# Mutating a minibinder against Nosema thioredoxin

Target, thioredoxin from Nosema: MPLTVYKYAKKEQVEEKIKSLQTGAVIVFGIRPCGPCTVLESFINSWRPEISINLFELKAPEFEDMEDYRKKFDLKLFPTVSIVDKNMKIVETQIIPGGNKNVFINLVMKHKSLFE

Starting binder, 69 residues: QSLEAIERELRRLERIIMNMPVDHFFLPDEEEEEEEEGLSPEERRHRRLMRIYFRLWRRYRRLKRRQQQ

Co-folded model of the target and the binder:
Amino acid sequence: MPLTVYKYAKKEQVEEKIKSLQTGAVIVFGIRPCGPCTVLESFINSWRPEISINLFELKAPEFEDMEDYRKKFDLKLFPTVSIVDKNMKIVETQIIPGGNKNVFINLVMKHKSLFE
Amino acid sequence: QSLEAIERELRRLERIIMNMPVDHFFLPDEEEEEEEEGLSPEERRHRRLMRIYFRLWRRYRRLKRRQQQ
């Protein structure tokens, strides 16, 4: 089962899709321009996880509602990754220094039970 | 100012910012001036460039939306 990556411009689209999936999700917050964000994004593009994962790549300024999520997810530095449950409640949020793939993989796989 | 000129300036800023040696980036607040206390000269320049970039991008988006009407 593959990694499915969603890229939306609006928070309503994100929230509606997550609710419809009935599973946890990985939210990757980025900004442009940002070298470390690009490093992580490039890894995600090649990543083939052993489990089925729904991942939301939300990158300002194309994602237009980052300011609304700044408060909700307490976003300070980028890239940042949040793991949410099927009700979009935050399970864990971490800054991914330098876009480090190992930090990212460890965070996601720590919560693999949420993705079934 | 034309959409082509704005796009050219956005690409110019992207090249500069992408080559800066920082591990983390921040999202500039539209309404709030950033505190610069305790920042290195490189961090201050980075924050200023990010503010300029996002202001210009918001302007570009508004103009692009009007063109598509």

The site surrounds the target's C34, with I31, R32 and P33 on one side and G35, P36 and T38 on the other. Nearby lie a stretch from A60 to R70, a loop carrying L77 and F78, and a patch formed by I95, P97 and G98.

All structures and outcomes here come from computer prediction, and real binding may differ. Each step is compared with the reference, the best design so far.

## Step 1: F25Y and R61K

The binder's F25 sits in the loop between its helices, and R61 in the second helix. Neither has reliable contacts, since the starting design cannot be placed with confidence.

The pair is predicted to be harmless but no improvement, so it is dropped. Y25 lies against the target's I31, P33, C34 and P36 and makes a backbone-to-backbone hydrogen bond with F78, while K61 only grazes E64. These contacts are apparently not enough.

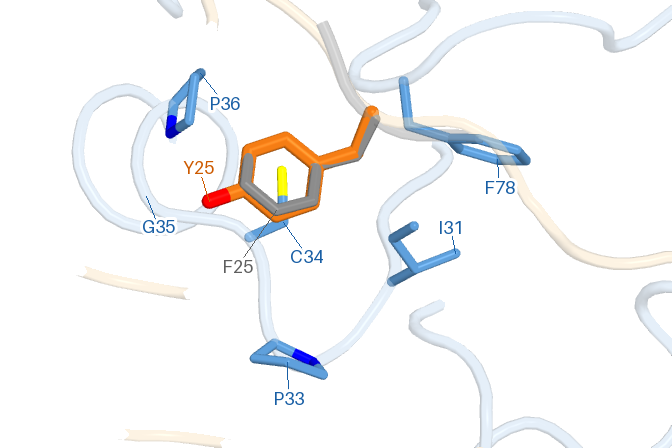
F25Y beside the target's I31, P33, C34, P36 and F78, with the old side chain gray, the new one orange and target residues blue. The close-ups each come from a single predicted structure, whose polar contacts are dashed; a bond that most other predictions lack is treated as absent in the text.

## Step 2: H24T and F25Y

F25Y returns with a mutation at its loop neighbor H24, which also lacks a defined position on the target.

This combination is predicted to be helpful and becomes the reference. Y25 repeats its contacts, and T24 rests on the target's L77 and P97. A small, branched threonine may suit that nonpolar spot, though the comparison with step 1 also involves leaving out R61K.

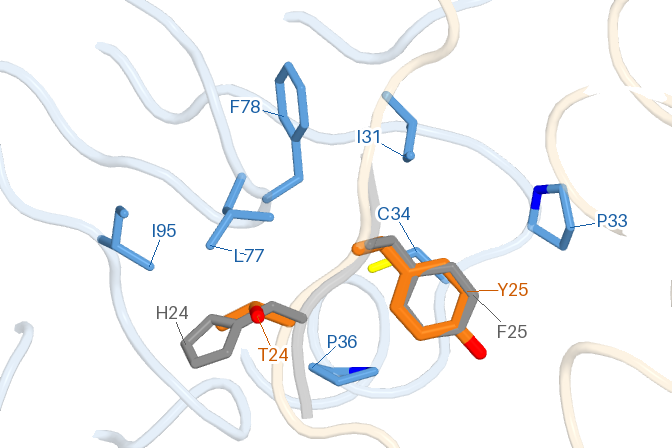
H24T and F25Y with the target's I31, P36, L77 and F78.

## Step 3: M18F and D23E

In the binder's first helix, M18 covers the target's P33, C34 and G35. D23, in the loop, hydrogen-bonds backbone to backbone with the target's G98.

The prediction is that these mutations are harmful. E23 keeps the bond, but F18 loses P33, and the binder's R65 comes near the like-charged target K10. A rigid ring may follow this surface less well than flexible methionine.

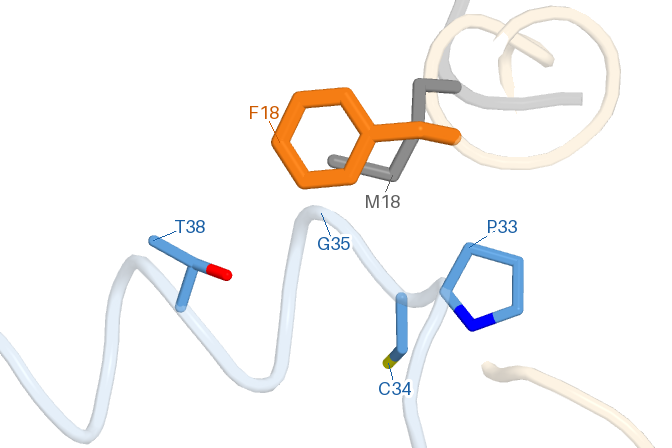
M18F next to the target's P33, C34, G35 and T38.

## Step 4: D29W and Y53D

The binder's loop residue D29 sits near the target's similarly negative E67, and Y53, in the second helix, leans on P33.

Together the mutations are predicted to be harmful. W29 touches the target's A60 and hydrogen-bonds to E67, and D53 still reaches P33. The binder's E30 pairs with the target's R70 but approaches E67, while L27 loses I31, M66 and its backbone bond to R70. The loop seems to trade away a useful nonpolar anchor.

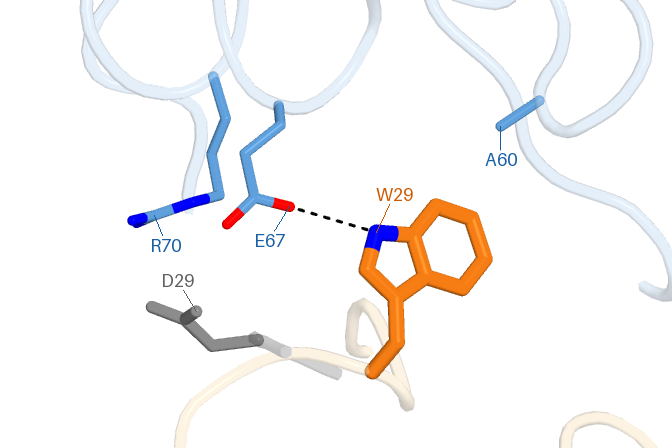
D29W among the target's A60, E67 and R70.

## Step 5: I17L, L27F and H46Q

The binder's I17, in the first helix, touches the target's P33. Loop residue L27 contacts I31, M66, R70 and F78, with a backbone hydrogen bond to R70. H46, in the second helix, has no lasting contact.

All three carry forward, as the set is predicted to be helpful. L17 keeps P33 and Q46 stays clear of the target. F27 adds A60 and E67 to leucine's contacts. The binder's backbone bonds from positions 27 and 28 to R70 disappear, but D29 forms a salt bridge with it and F54 reaches A60. Fuller packing by F27 is a plausible, untested explanation.

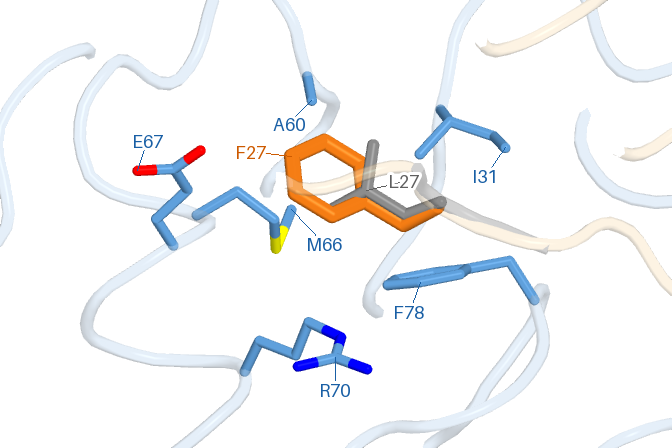
L27F surrounded by the target's I31, A60, M66, E67, R70 and F78.

## Step 6: E30D and Y53R

The binder's E30 lies in the loop near the target's negative E67. Y53 rests on P33 and now hydrogen-bonds to R32.

The predicted effect is very harmful, and the binder can no longer be placed reliably. An arginine beside the target's R32 could repel it, although E30D may contribute too.

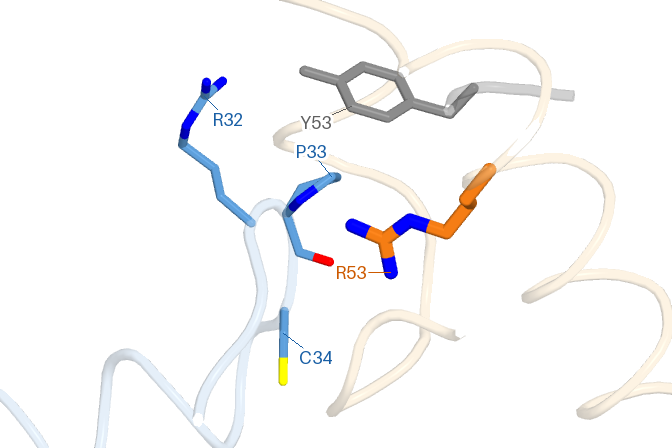
Y53R, overlaid on the earlier design's pose, near the target's R32, P33 and C34.

## Step 7: E14I and R58P

In the binder's first helix, E14 touches the target's P33 and forms a salt bridge with R32. R58, in the second helix, has no regular partner.

These mutations are predicted to be harmless, with no gain, and the reference stays. I14 keeps P33, P58 makes no steady contact, and F27 slips off the target's A60. The salt bridge appears dispensable, and even a helix-disrupting proline seems tolerated here.

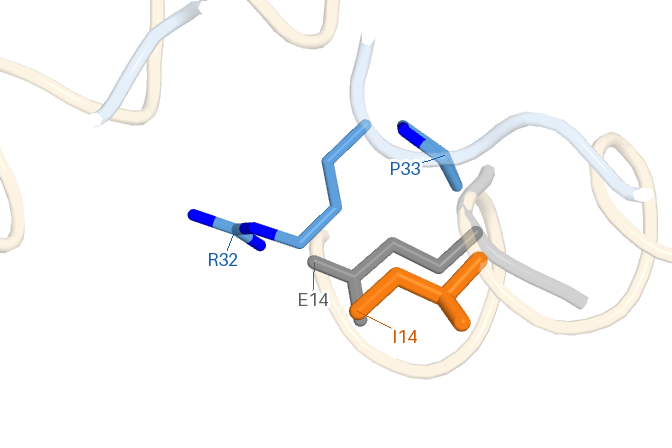
E14I beside the target's R32 and P33.

## Step 8: L17F and Y53S

The binder's L17 and Y53 both touch the target's P33, and Y53 also bonds to R32.

Changing them is predicted to be harmful. F17 and S53 retain P33, but the hydrogen bond goes. The binder's M18 shifts from P33 and C34 toward T38, W57 meets R32, and F27 leaves A60. Enlarging one side chain while shrinking the other probably upsets the fit around the proline.

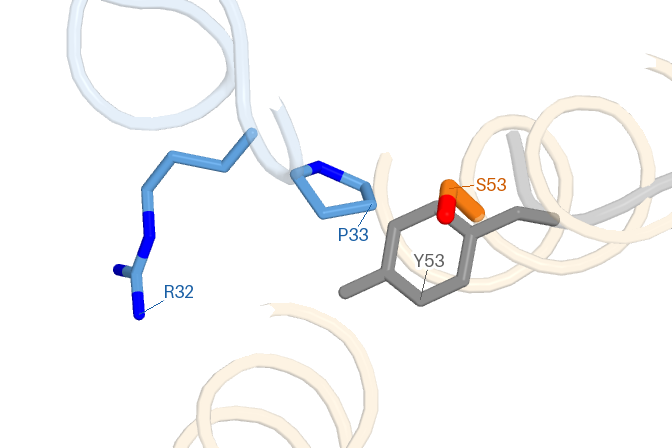
Y53S with the target's R32 and P33.

## Step 9: D23F and M50I

The binder's D23 lies against the target's P97 and G98, bonded to the latter's backbone. M50, in the second helix, contacts I31 and P33.

This pair is predicted to be strongly harmful. F23 loses P97 but keeps G98 and the bond, I50 retains methionine's partners, and the binder's F54 gains I31. Such modest contact changes do not explain so large a drop.

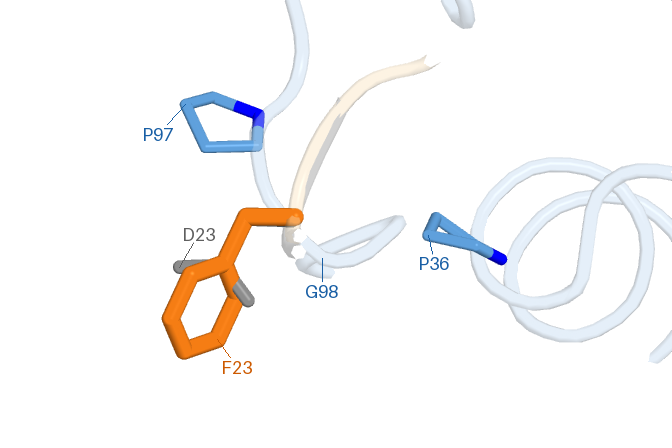
D23F near the target's P36, P97 and G98.

## Step 10: M50Q and R61K

The binder's M50 makes nonpolar contact with the target's I31 and P33, while R61 holds nothing consistently.

The two are predicted to be helpful, giving a new reference. Q50 still touches I31 and adds hydrogen bonds to the backbone of R32 and P33. K61 forms a salt bridge with the target's E64. Elsewhere, the binder's M18 gains T38, Y53 leans on R32 and F54 gains I31, while F27 loses A60. Glutamine's amide likely satisfies backbone groups that methionine could only cover, though either mutation may matter.

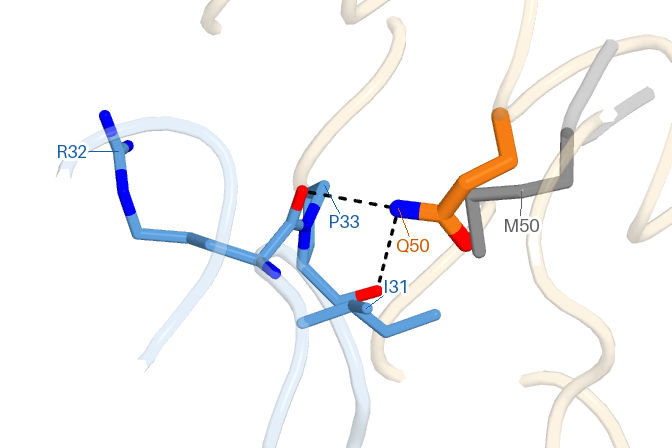
M50Q against the target's I31, R32 and P33.

## Step 11: T24H, F27L and W57L

The binder's T24 touches the target's L77 and P97, and F27 sits among I31, M66, E67, R70 and F78. W57, in the second helix, covers P61 and E62.

The trio is predicted to be very harmful. H24 adds I95, but L27 loses I31 and E67 while regaining the backbone bond to R70, and L57 keeps only P61. The Y53–R32, F54–I31 and K61–E64 binder–target contacts also vanish. Removing both aromatic rings may loosen the whole interface.

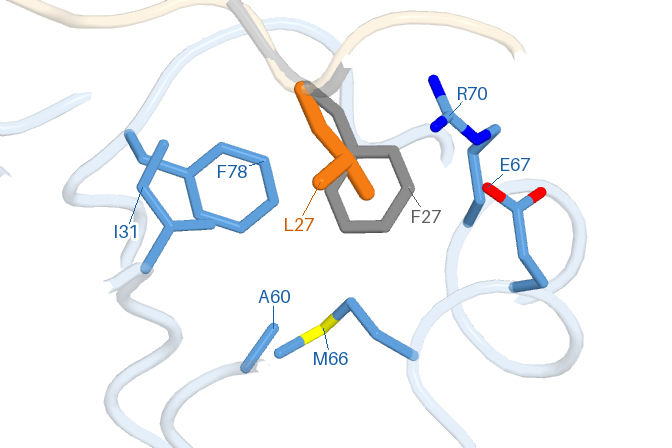
F27L among the target's I31, M66, E67, R70 and F78.

## Step 12: L17V, Y25R and Q50K

The binder's L17 touches the target's P33. Y25 contacts I31, C34 and P36 and bonds to F78, while Q50 touches I31 and bonds to the R32 and P33 backbone.

These mutations are predicted to be severely harmful, leaving no trustworthy pose. Positive charges at 25 and 50 probably fit poorly against nonpolar surface and near the target's R32.

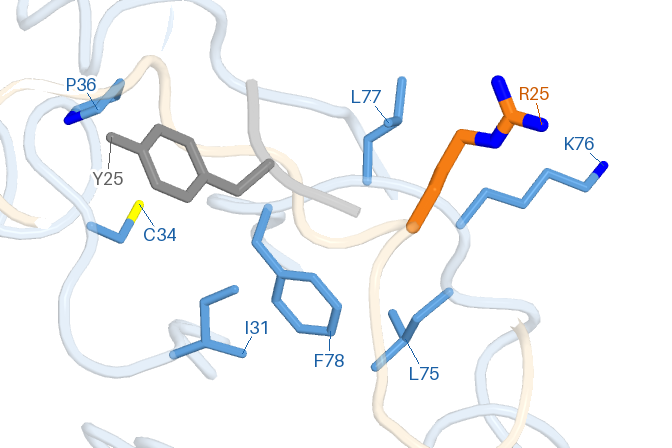
Y25R, superimposed on the earlier design's pose, by the target's I31, C34, P36 and F78.

## Step 13: V22W, Y53M and W57L

The binder's loop residue V22 just brushes the target's P36. Y53 engages R32 and P33, and W57 covers P61 and E62.

The result is predicted to be highly harmful, with no dependable placement. The helix may miss its rings at 53 and 57, or W22 may crowd the loop.

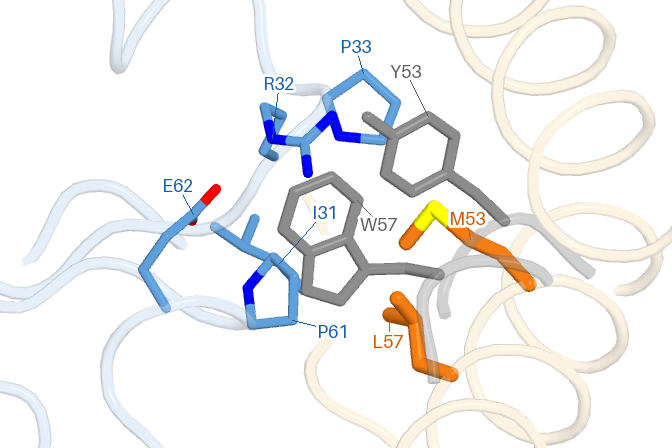
Y53M and W57L with the target's R32, P33, P61 and E62.

## Step 14: F54L and W57Y

On the binder's second helix, F54 contacts the target's I31, A60 and P61, next to W57 on P61 and E62.

Swapping both is predicted to be harmful. L54 only skims P61, Y57 loses E62, and the binder's K61 parts from E64. The smaller side chains seem unable to span this surface.

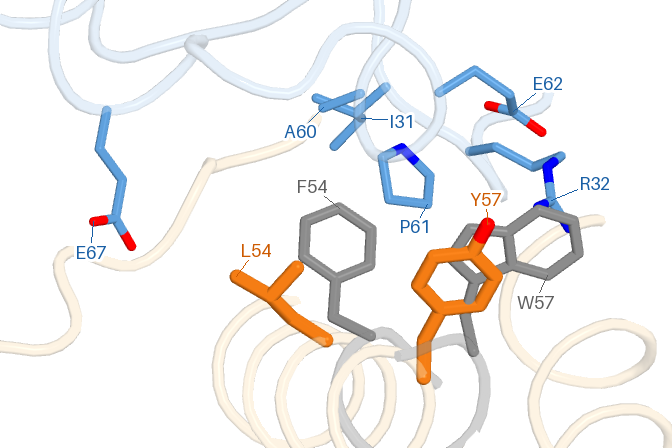
F54L and W57Y facing the target's I31, A60, P61 and E62.

## Step 15: Q1M and L3I

Q1 and L3, at the binder's N-terminus, have no persistent target contacts.

Mutating them is predicted to be harmless, without benefit, so the reference stands. M1 and I3 also stay off the target, which likely explains the tie.

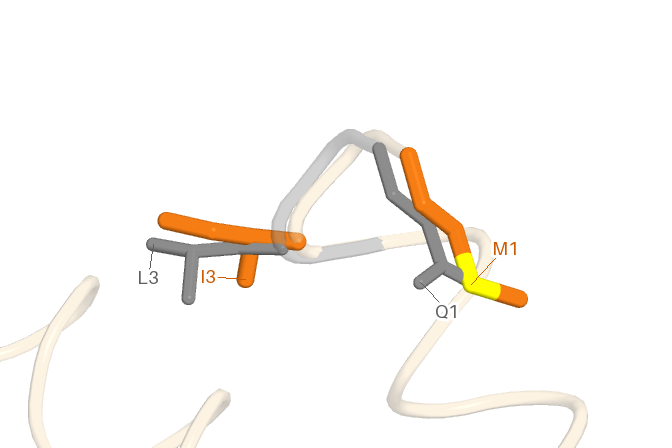
Q1M and L3I, with no target residue close enough to draw.

## Step 16: T24H and Q50M

The binder's T24 rests on the target's L77 and P97, while Q50 touches I31 and bonds to the R32 and P33 backbone.

Restoring the starting residues is predicted to be harmful. H24 keeps only L77, and M50 touches I31 and P33 without hydrogen bonds. The binder's F54 loses I31, W57 loses E62 and K61 loses E64. This supports T24 and Q50 jointly, without separating them.

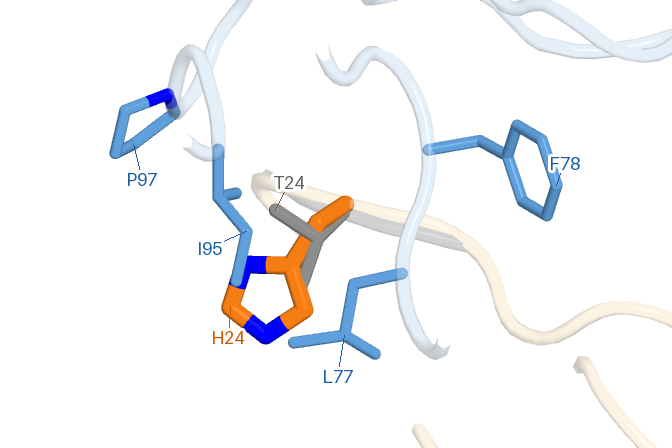
T24H near the target's L77, F78, I95 and P97.

## Step 17: F27L, F54L and W57Y

The binder's F27 contacts the target's I31, M66, E67, R70 and F78. F54 and W57 together cover I31 and A60 through E62.

This set is predicted to be harmful. L27 loses E67 but bonds to R70 through its backbone, L54 disengages, and Y57 keeps only P61. The binder's D29 nears the negative E67, Y53 stops leaning on R32, and K61 loses E64. Since F54L and W57Y already fare poorly in step 14, F27L's share is unclear.

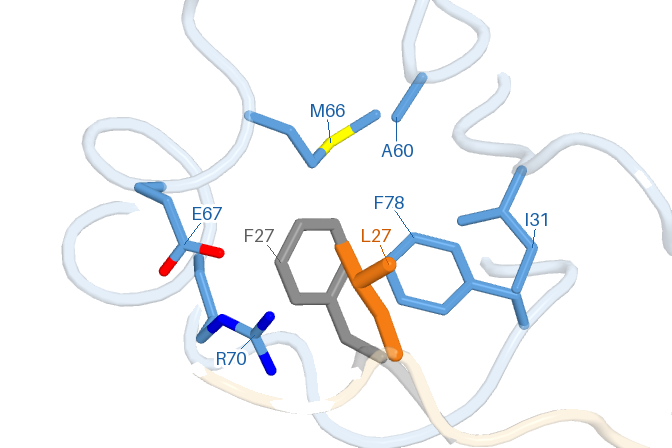
F27L with the target's I31, M66, E67, R70 and F78.

## The final design

The best design comes from step 10 and carries I17L, H24T, F25Y, L27F, H46Q, M50Q and R61K. It is predicted to be far better than the start, with a confidently modelled interface.

Final sequence: QSLEAIERELRRLERILMNMPVDTYFFPDEEEEEEEEGLSPEERRQRRLQRIYFRLWRRYKRLKRRQQQ

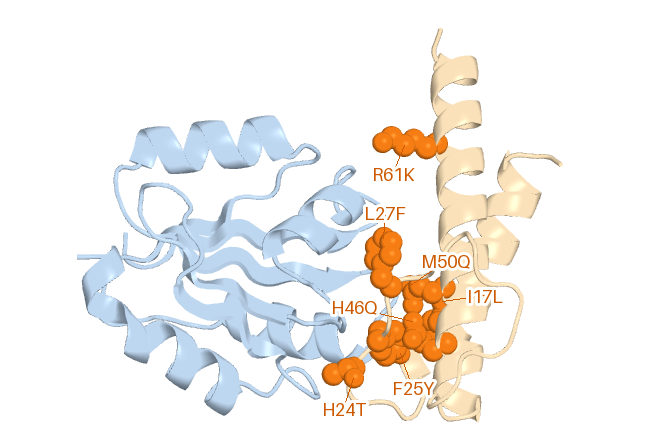
The final complex, with the target pale blue, the binder pale orange and mutated side chains as orange spheres.

## What this target wants

The predictions favor a binder loop that combines backbone hydrogen bonds with nonpolar packing. D23 and Y25 bond to the target's G98 and F78, compact T24 and aromatic F26 rest on L77, and the rings of Y25 and F27 cover I31, P36, M66 and F78.

Around the target's P33, they favor aliphatic L17 and M18, a neutral amide at 50 to meet the backbone, and Y53 alongside R32. Large aromatics at 54 and 57 cover the target's A60 to E62, with K61 reaching E64. The binder's positions 1, 3, 14 and 58 look more forgiving.

The predictions argue against shrinking those aromatics, placing positive charge at 25, 50 or 53, and adding bulky rings at 17, 18, 22, 23 or 29. Every step changes several residues, so these preferences are firmer for combinations than for any single position.